Student: Which surface of the target does this minibinder cover?

Tutor: A mostly helical face of a bacterial nucleotidyltransferase, where a patch of leucines and methionines lies among tyrosines and charged side chains. The binder meets it with its first and third helices.

Student: The target sequence is: MDVIINAFREATATFAYLACLDLEELKKMLGDERLVDGMQNGRAQKFEYTTELCWKAIKAFLKEQEGIDEASPKKIIKAHYLAGYSTEDDYLLLLDTIEDRNRLSHVYDAETFNSILVRLPGYAALFERVSAQLSKDAG

The starting binder, of 92 residues, is: GHEVSERLYRMYQQVKGFYDVAEEVFSKNGGDPDAIEAVKPFFEEIEEAFEAILDADDEDAEYNEHRLNRFMDRFLIALVEFLIKLKKRRKR

Folding the sequences together gives this model.
């Protein structure tokens, strides 16, 4: 439990830094389209990885604290909410992270990819709230 | 398992591709060779970590994924910090 919660906290800190970079300034700073694409793919990958750690950390927390052993991400997120650990708004946002992560696992057009990138700052704030809750209530 | 190995392989291929582009841009086209030297050690750690993952048992795969991701984080942050320094130089 502590290993996965710590990994989630570390990933969230890095994700928040990357997610909150100014997209227009990033494009100007990089100057080369291939470097821009590489950085944007890196930001998206960090989102995918951090989303994966989020529900895995919640899963481990629920097993330890509540004896709940759900297997799928959406069921884990729902159980977290029903146990009283998140607001309804944060529960719905967590479901959105799973949906956007799944979209990134498939071939996408540029419009869909960019729309997910725009949402990343809000997801970073969400993951910070979840990470804080898990750290406070673990043990 | 099989999905974790596939995800790790994609992670490595993306980082390697990004590093290869960065090396080309900063070294070949009259770029700043100091840029690539700033990030090269982080990529070498990524290569070493990935090779260790290929040799590891499945029971260590999750731990090795976290290890690889930490090295990728250091690489991305180093690149961003270098670009910020380059921007400051160009404004003088």
């Amino acid at each position: 439990m502590d290993v996965i919660i710590n990994a989630f906290r570390e990933a969230t800190a890095t994700f928040a830094y990357l997610a909150c970079l100014d997209l227009e300034e990033l494009k100007k700073m990089l100057g080369d389209e291939r470097l821009v694409d590489g950085m944007q793919n890196g930001r998206a990958q960090k989102f995918e990885y951090t989303t994966e750690l989020c529900w895995k950390a919640i899963k481990a927390f629920l097993k330890e604290q509540e004896g709940i052993d759900e297997a799928s991400p959406k069921k884990i997120i729902k159980a977290h909410y029903l146990a009283g650990y998140s607001t309804e708004d944060d529960y719905l946002l967590l479901l959105d992270t799973i949906e956007d992560r799944n979209r990134l696992s498939h071939v996408y057009d540029a419009e869909t990819f960019n729309s997910i990138l725009v949402r990343l700052p809000g997801y970073a704030a969400l993951f910070e709230r979840v990470s804080a809750q898990l750290s406070k209530d673990a043990g | 398992g099989h999905e974790v190995s596939e995800r790790l392989y994609r992670m490595y291929q993306q980082v390697k591709g990004f590093y290869d582009v960065a090396e080309e841009v900063f070294s070949k086209n009259g770029g700043d060779p100091d840029a690539i030297e700033a990030v090269k050690p982080f990529f070498e750690e990524i290569e070493e970590a990935f090779e260790a993952i290929l040799d590891a048992d499945d029971e260590d795969a999750e731990y090795n994924e976290h290890r690889l991701n930490r090295f990728m984080d250091r690489f991305l942050i180093a690149l961003v910090e270098f670009l910020i320094k380059l921007k400051k130089r160009r404004k003088r």

What kind of evidence do we have?

Tutor: All the structures and binding effects we discuss are computed predictions, with no laboratory measurement behind them. Each candidate is built on the best design so far and compared with it.

Student: What happens with Val25→Met/His66→Phe in the binder?

Tutor: The calculation disfavors the pair. On the first helix, methionine touches the same target residues as valine, Asp32 and Leu35. On the third, phenylalanine stays against the target's Ala7 but loses histidine's contact with Leu53 and hydrogen bond to Tyr49. That polar loss may matter, though neither mutation is tested alone.

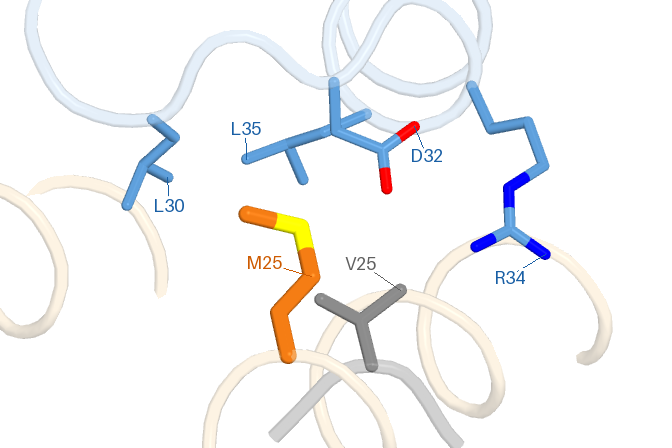
Val25→Met near target Asp32 and Leu35, with the old side chain in gray, the new one in orange and target residues in blue. Throughout, dashed lines are the polar contacts of just the one model drawn; the text counts only contacts that most of the models share.

Student: And Arg7→Asn, on the first helix?

Tutor: It is level by the score. Arginine sits near a like charge, the target's Lys56, while asparagine has no lasting partner. Removing that possible repulsion brings no evident gain, so the starting design stays.

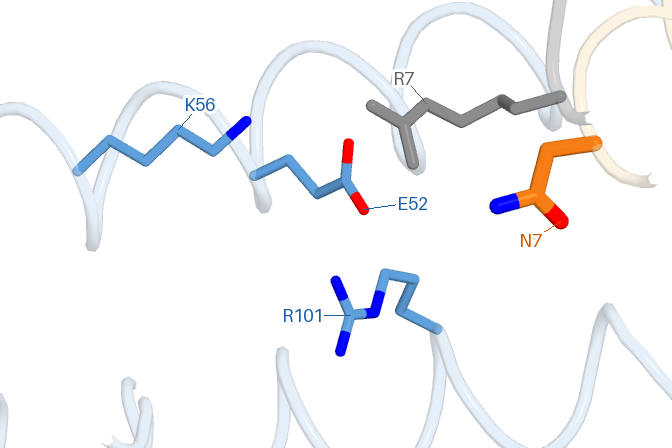
Arg7→Asn with target Glu52, Lys56 and Arg101.

Student: What about Arg70→Gln, on the third helix?

Tutor: This is expected to make little difference. Arginine only grazes the target's Glu10, and glutamine makes no consistent contact. Opposite charges that scarcely meet probably contribute little.

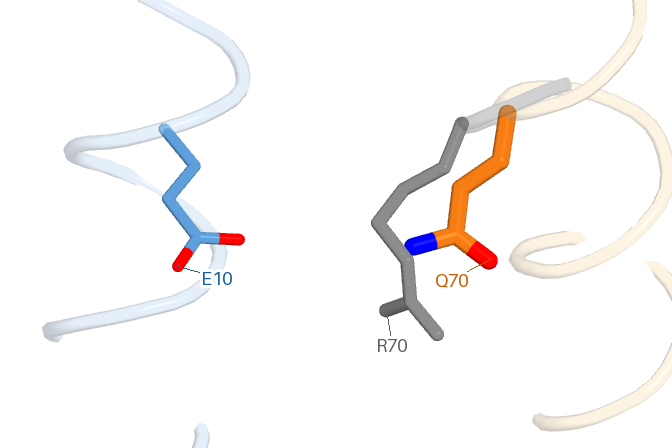
Arg70→Gln beside target Glu10.

Student: How does Asn69→Asp/Leu76→Val fare?

Tutor: It is expected to hurt. In the starting design, these third-helix residues rest against the target's Tyr49 and Gly42, respectively. The candidate adds a negative charge and shortens a hydrophobic side chain, but its placement is too uncertain to read new contacts.

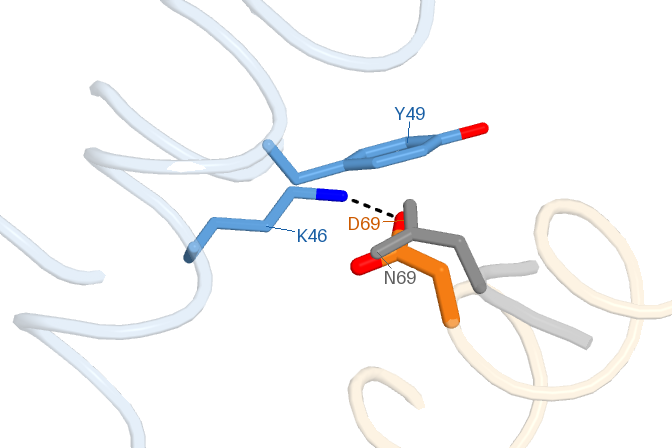
Asn69→Asp with target Lys46 and Tyr49.

Student: And Leu76→Val by itself?

Tutor: That is also inferior by the score, again without a reliable placement. Glycine has no side chain, so leucine may be filling the space over the target's Gly42, beyond valine's reach. This mutation could account for the previous result, leaving the effect of Asp69 unknown.

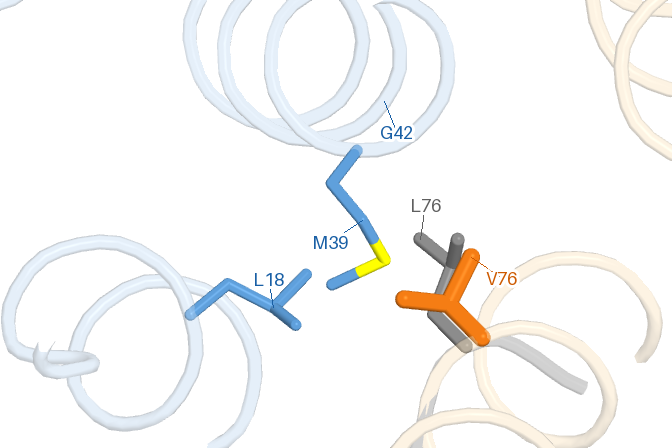
Leu76→Val with target Leu18, Met39 and Gly42.

Student: What does Glu81→Asp do on the third helix?

Tutor: The calculation has no preference. Glutamate brushes the target's Tyr17, whereas the shorter aspartate forms a hydrogen bond with it. An exposed hydrogen bond competes with water, which may explain the lack of benefit.

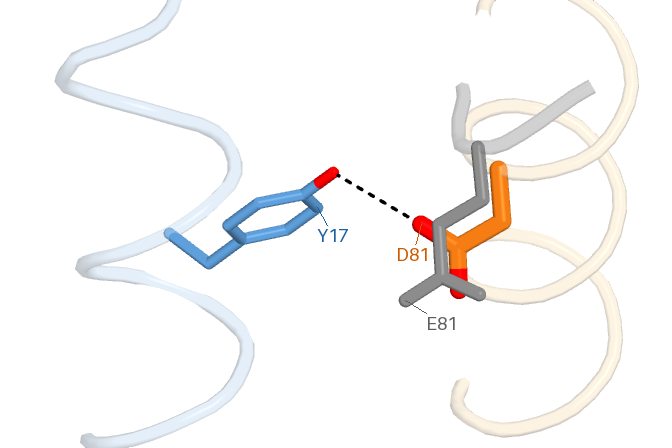
Glu81→Asp beside target Tyr17.

Student: How about Glu24→Gln, on the first helix?

Tutor: By the score, it is about equal. The salt bridge to the target's Arg34 becomes a hydrogen bond, suggesting that a neutral polar partner suffices. Elsewhere, binder His66 settles against target Tyr49, and binder Arg7 moves away from target Lys56. The mutation is not kept.

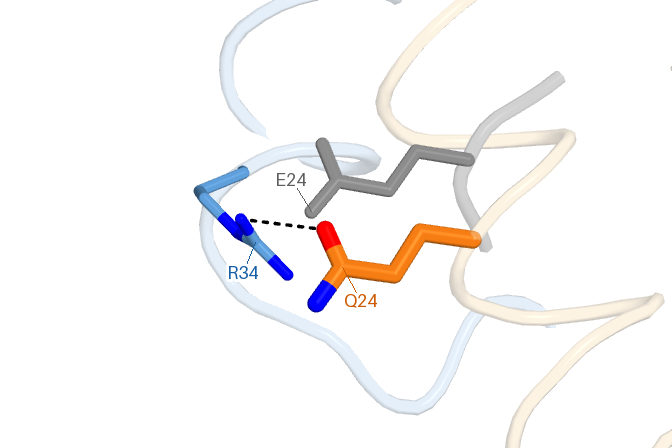
Glu24→Gln beside target Arg34.

Student: And Glu62→Ala?

Tutor: It is expected neither to help nor to hurt. This third-helix glutamate only skims the target's Ile4 and Lys56, and alanine has no regular contact. The position appears peripheral.

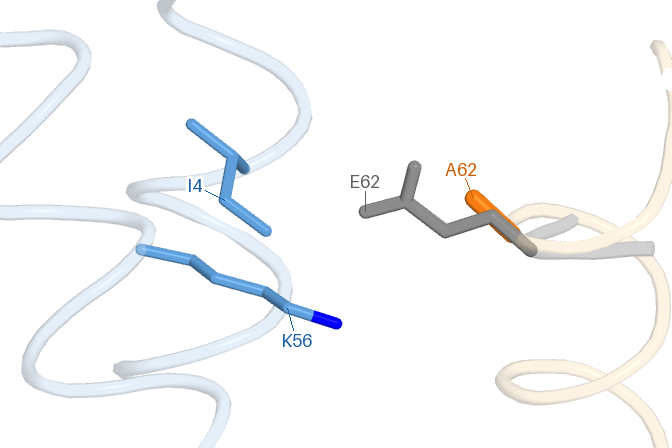
Glu62→Ala with target Ile4 and Lys56.

Student: What comes of Phe18→Tyr/His66→Tyr?

Tutor: The calculation strongly disfavors it, and gives no dependable arrangement of the complex. Phe18, on the first helix, normally lies against the target's Leu35, Gly38 and Met39, where an added hydroxyl might be crowded or lack a partner. Tyrosine at 66 might also disrupt histidine's hydrogen bond to target Tyr49. Either could be responsible.

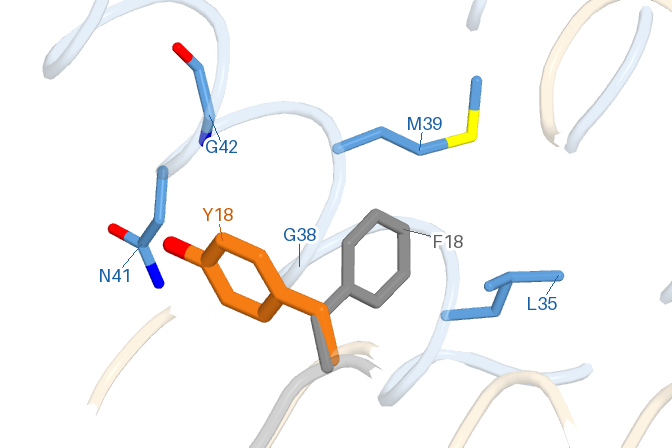
Phe18→Tyr with target Leu35, Gly38 and Met39.

Student: What about Met11→Val/Val80→Ile?

Tutor: This pair is far superior by the score and becomes the best design so far. On the first helix, valine keeps methionine's contact with the target's Gln45. On the third, isoleucine retains the target's Leu21 and Met39 and also reaches Tyr17. Binder Gln14 gains contact with target Asn41, and binder Arg7 leaves target Lys56. Isoleucine's extra carbon plausibly fills the hydrophobic patch better, but the credit belongs to the mutations together.

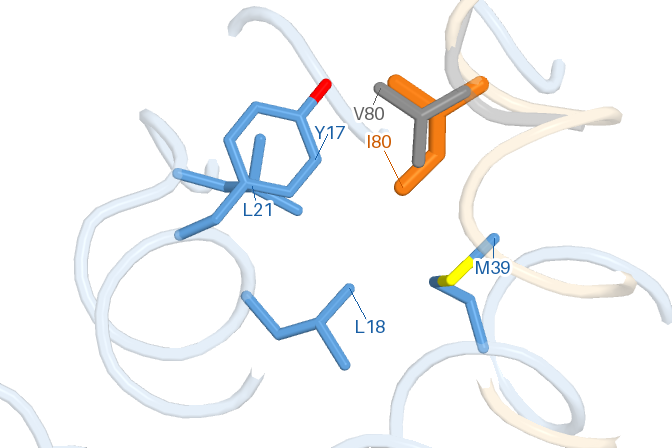
Val80→Ile with target Tyr17, Leu18, Leu21 and Met39.

Student: With those carried forward, what does Leu76→Val do?

Tutor: It is expected to hurt a great deal. In this background, leucine touches the target's Leu18 and Met39 as well as Gly42, while the valine candidate cannot be placed with confidence. Valine's poor showing in both backgrounds suggests that this site needs leucine's reach or shape.

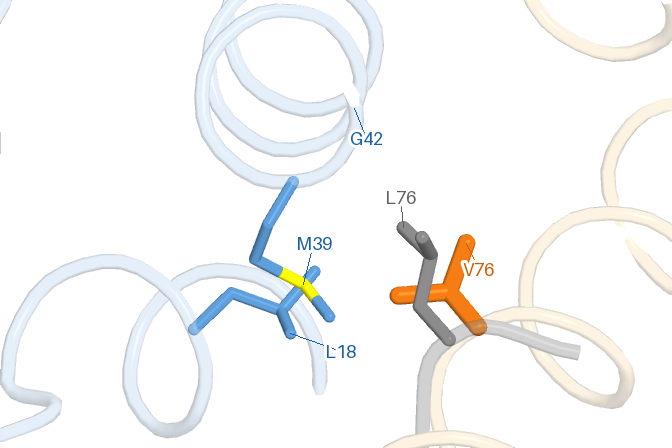
Leu76→Val with target Leu18, Met39 and Gly42.

Student: And Val25→Ile/Asp73→Glu?

Tutor: The pair is heavily disfavored by the calculation. Isoleucine keeps valine's contacts with the target's Asp32 and Leu35. On the third helix, glutamate preserves contact with target Thr14 and the salt bridge to Lys46, and adds a hydrogen bond to Thr14. However, binder Ile80 loses target Tyr17. The larger side chains may shift the binder, but these contacts do not readily explain so large a drop.

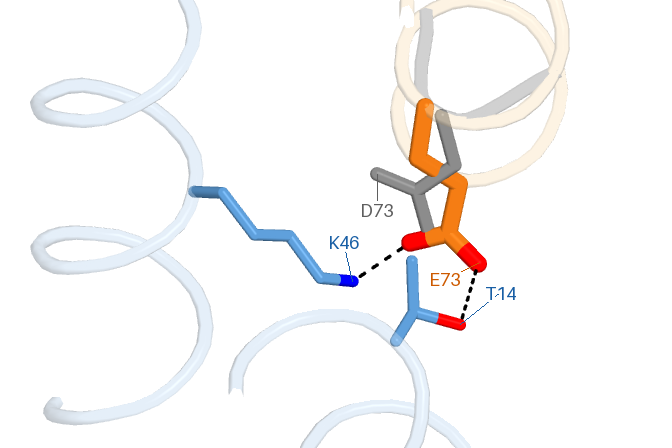
Asp73→Glu with target Thr14 and Lys46.

Student: How does Phe26→Leu compare?

Tutor: It is essentially tied by the score. This first-helix position gives up its contact with the target's Leu35, while binder Leu76 loses target Leu18 and binder Leu83 loses target Met29. Some hydrophobic contacts thus seem dispensable, but with no gain, Phe26 stays.

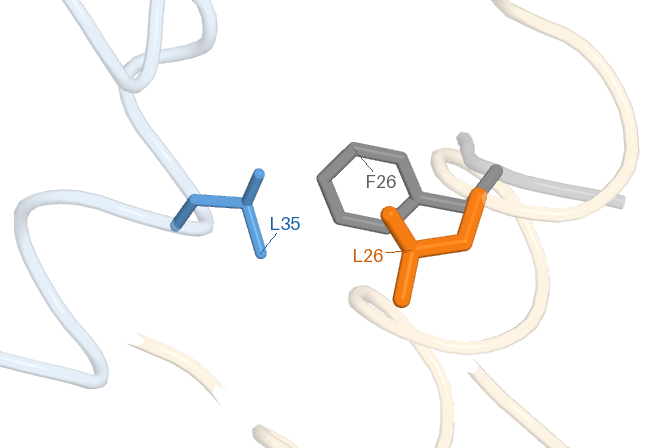
Phe26→Leu beside target Leu35.

Student: What happens with Gln14→Leu/Ile77→Gln?

Tutor: It comes out far inferior by the score, with no trustworthy placement. Before the mutations, Gln14 on the first helix meets the target's polar Asn41, and Ile77 on the third rests on its Tyr17 ring. Reversing the polarity of each could mismatch both sites, though their shares cannot be separated.

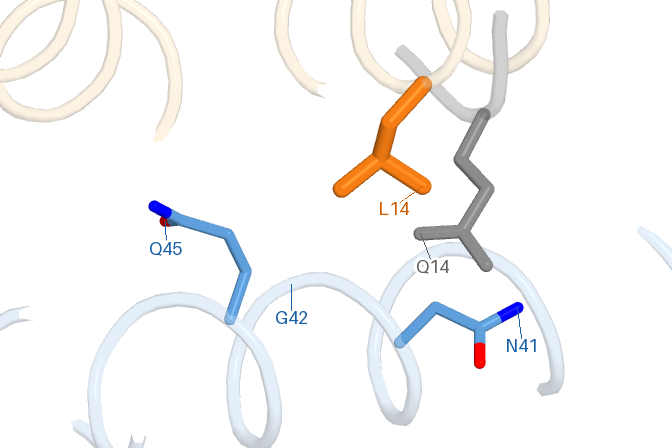
Gln14→Leu with target Asn41, Gly42 and Gln45.

Student: And Arg7→Leu/Ile84→Tyr?

Tutor: These are expected to hurt considerably. Arginine lightly touches the target's Gln45, Glu48 and Glu52, and leucine merely grazes the two glutamates. On the third helix, tyrosine keeps isoleucine's contact with target Met29 and adds Glu25. Losing a positive charge near acids or introducing a bulky ring could be costly, but the contacts leave the cause open.

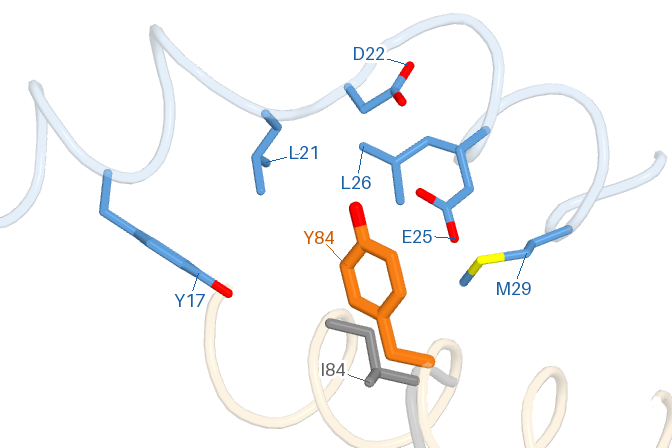
Ile84→Tyr with target Glu25, Leu26 and Met29.

Student: What about Val21→Asp/Glu24→Lys, both on the first helix?

Tutor: The calculation disfavors them by a wide margin. Aspartate stays against the target's Arg34 but loses valine's contact with Leu35. Lysine gives up the salt bridge and hardly reaches Arg34, and binder Gln14 loses target Asn41. A charge beside the hydrophobic patch and a positive group facing arginine are both plausible liabilities.

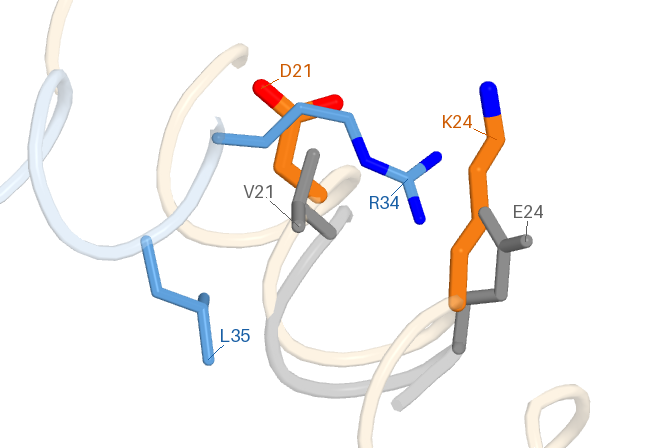
Val21→Asp/Glu24→Lys with target Arg34 and Leu35.

Student: How does Asn69→His fare?

Tutor: It is favored by the calculation and joins Val11 and Ile80 in the best design so far. Asparagine touches the target's Tyr49 and hydrogen-bonds to Gln45; histidine keeps only the Tyr49 contact. Its flat ring may fit against tyrosine well enough to outweigh the lost bond.

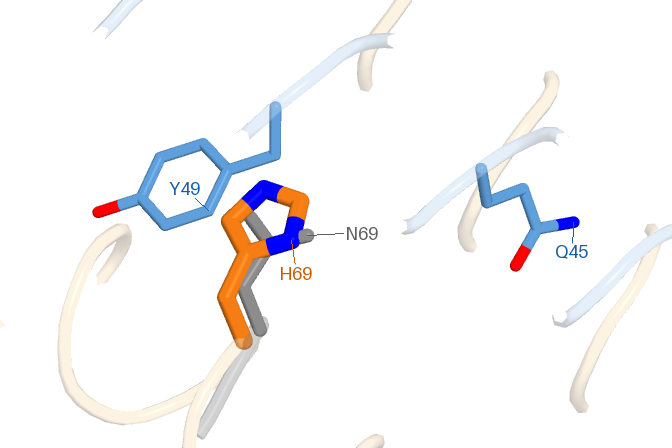
Asn69→His with target Gln45 and Tyr49.

Student: And Phe18→Leu/Ile84→Phe on that design?

Tutor: They are expected to hurt, so neither is kept. Leucine retains the target's Leu35 and Gly38 but loses Met39, while position 84 moves from target Met29 to Leu26. Nearby, binder Leu83 trades target Met29 for Met39, binder Lys87 lies against target Glu25, and binder Arg90 hydrogen-bonds to the target's Met29 backbone. These gains apparently fail to offset the altered hydrophobic fit.

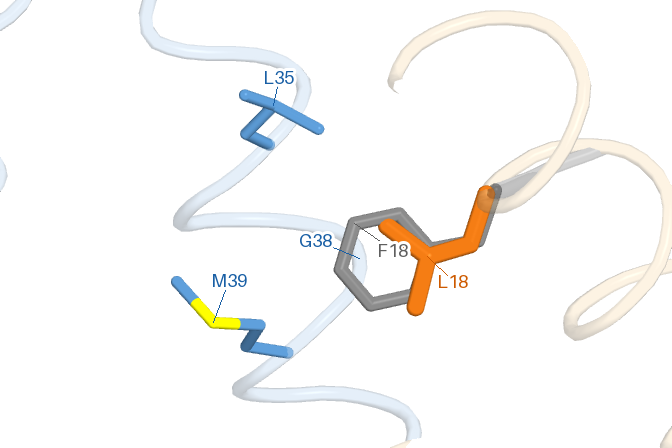
Phe18→Leu with target Leu35, Gly38 and Met39.

Student: Which design is best overall?

Tutor: The one carrying Met11→Val/Asn69→His/Val80→Ile. It is far superior to the start by the score, and its interface is predicted with confidence.

Its sequence is: GHEVSERLYRVYQQVKGFYDVAEEVFSKNGGDPDAIEAVKPFFEEIEEAFEAILDADDEDAEYNEHRLHRFMDRFLIALIEFLIKLKKRRKR

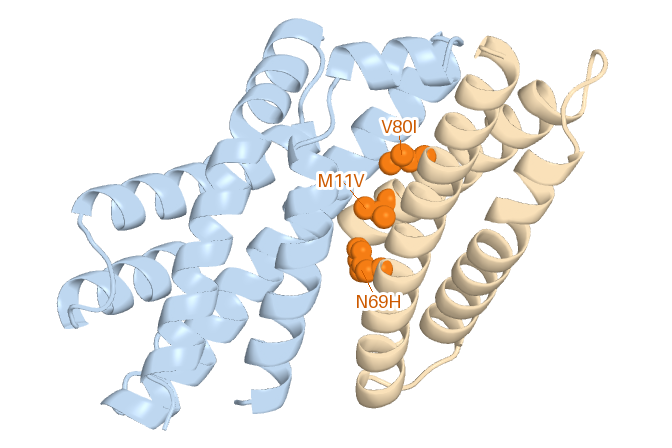
The whole final complex, with the target in pale blue, the binder in pale orange and side chains that differ from the start as orange spheres.

Student: So what does this target want from a binder?

Tutor: The predictions favor a closely fitted hydrophobic center. Binder Phe18 covers target Leu35, Gly38 and Met39; Leu76 covers Leu18, Met39 and Gly42; and Ile80 reaches Tyr17, Leu21 and Met39. The evidence for leucine at 76 is the most direct, since Phe18 and Ile80 are only examined in paired mutations. Around them, the favored design has binder Val21 and Val25 on target Leu35, Val11 on Gln45, Ile77 on Tyr17, and Leu83 and Ile84 on Met29.

At the polar margins, the predictions favor histidine at binder position 69 against target Tyr49, alongside the hydrogen bond from binder His66. The design keeps binder Gln14 by target Asn41 and Gln45, with salt bridges from binder Asp73 to target Lys46, Lys87 to Glu25, Arg7 and Arg10 to Glu48, and Glu24 to Arg34, where glutamine serves about as well. Binder positions 26, 62, 70 and 81 tolerate the replacements tried.

The predictions argue most clearly against shortening Leu76 to valine. From paired mutations, they also suggest caution with replacing Phe18 or His66, enlarging Val25 or Asp73, putting rings at 84, reversing polarity at 14 and 77, or placing an acid at 21 with a base at 24.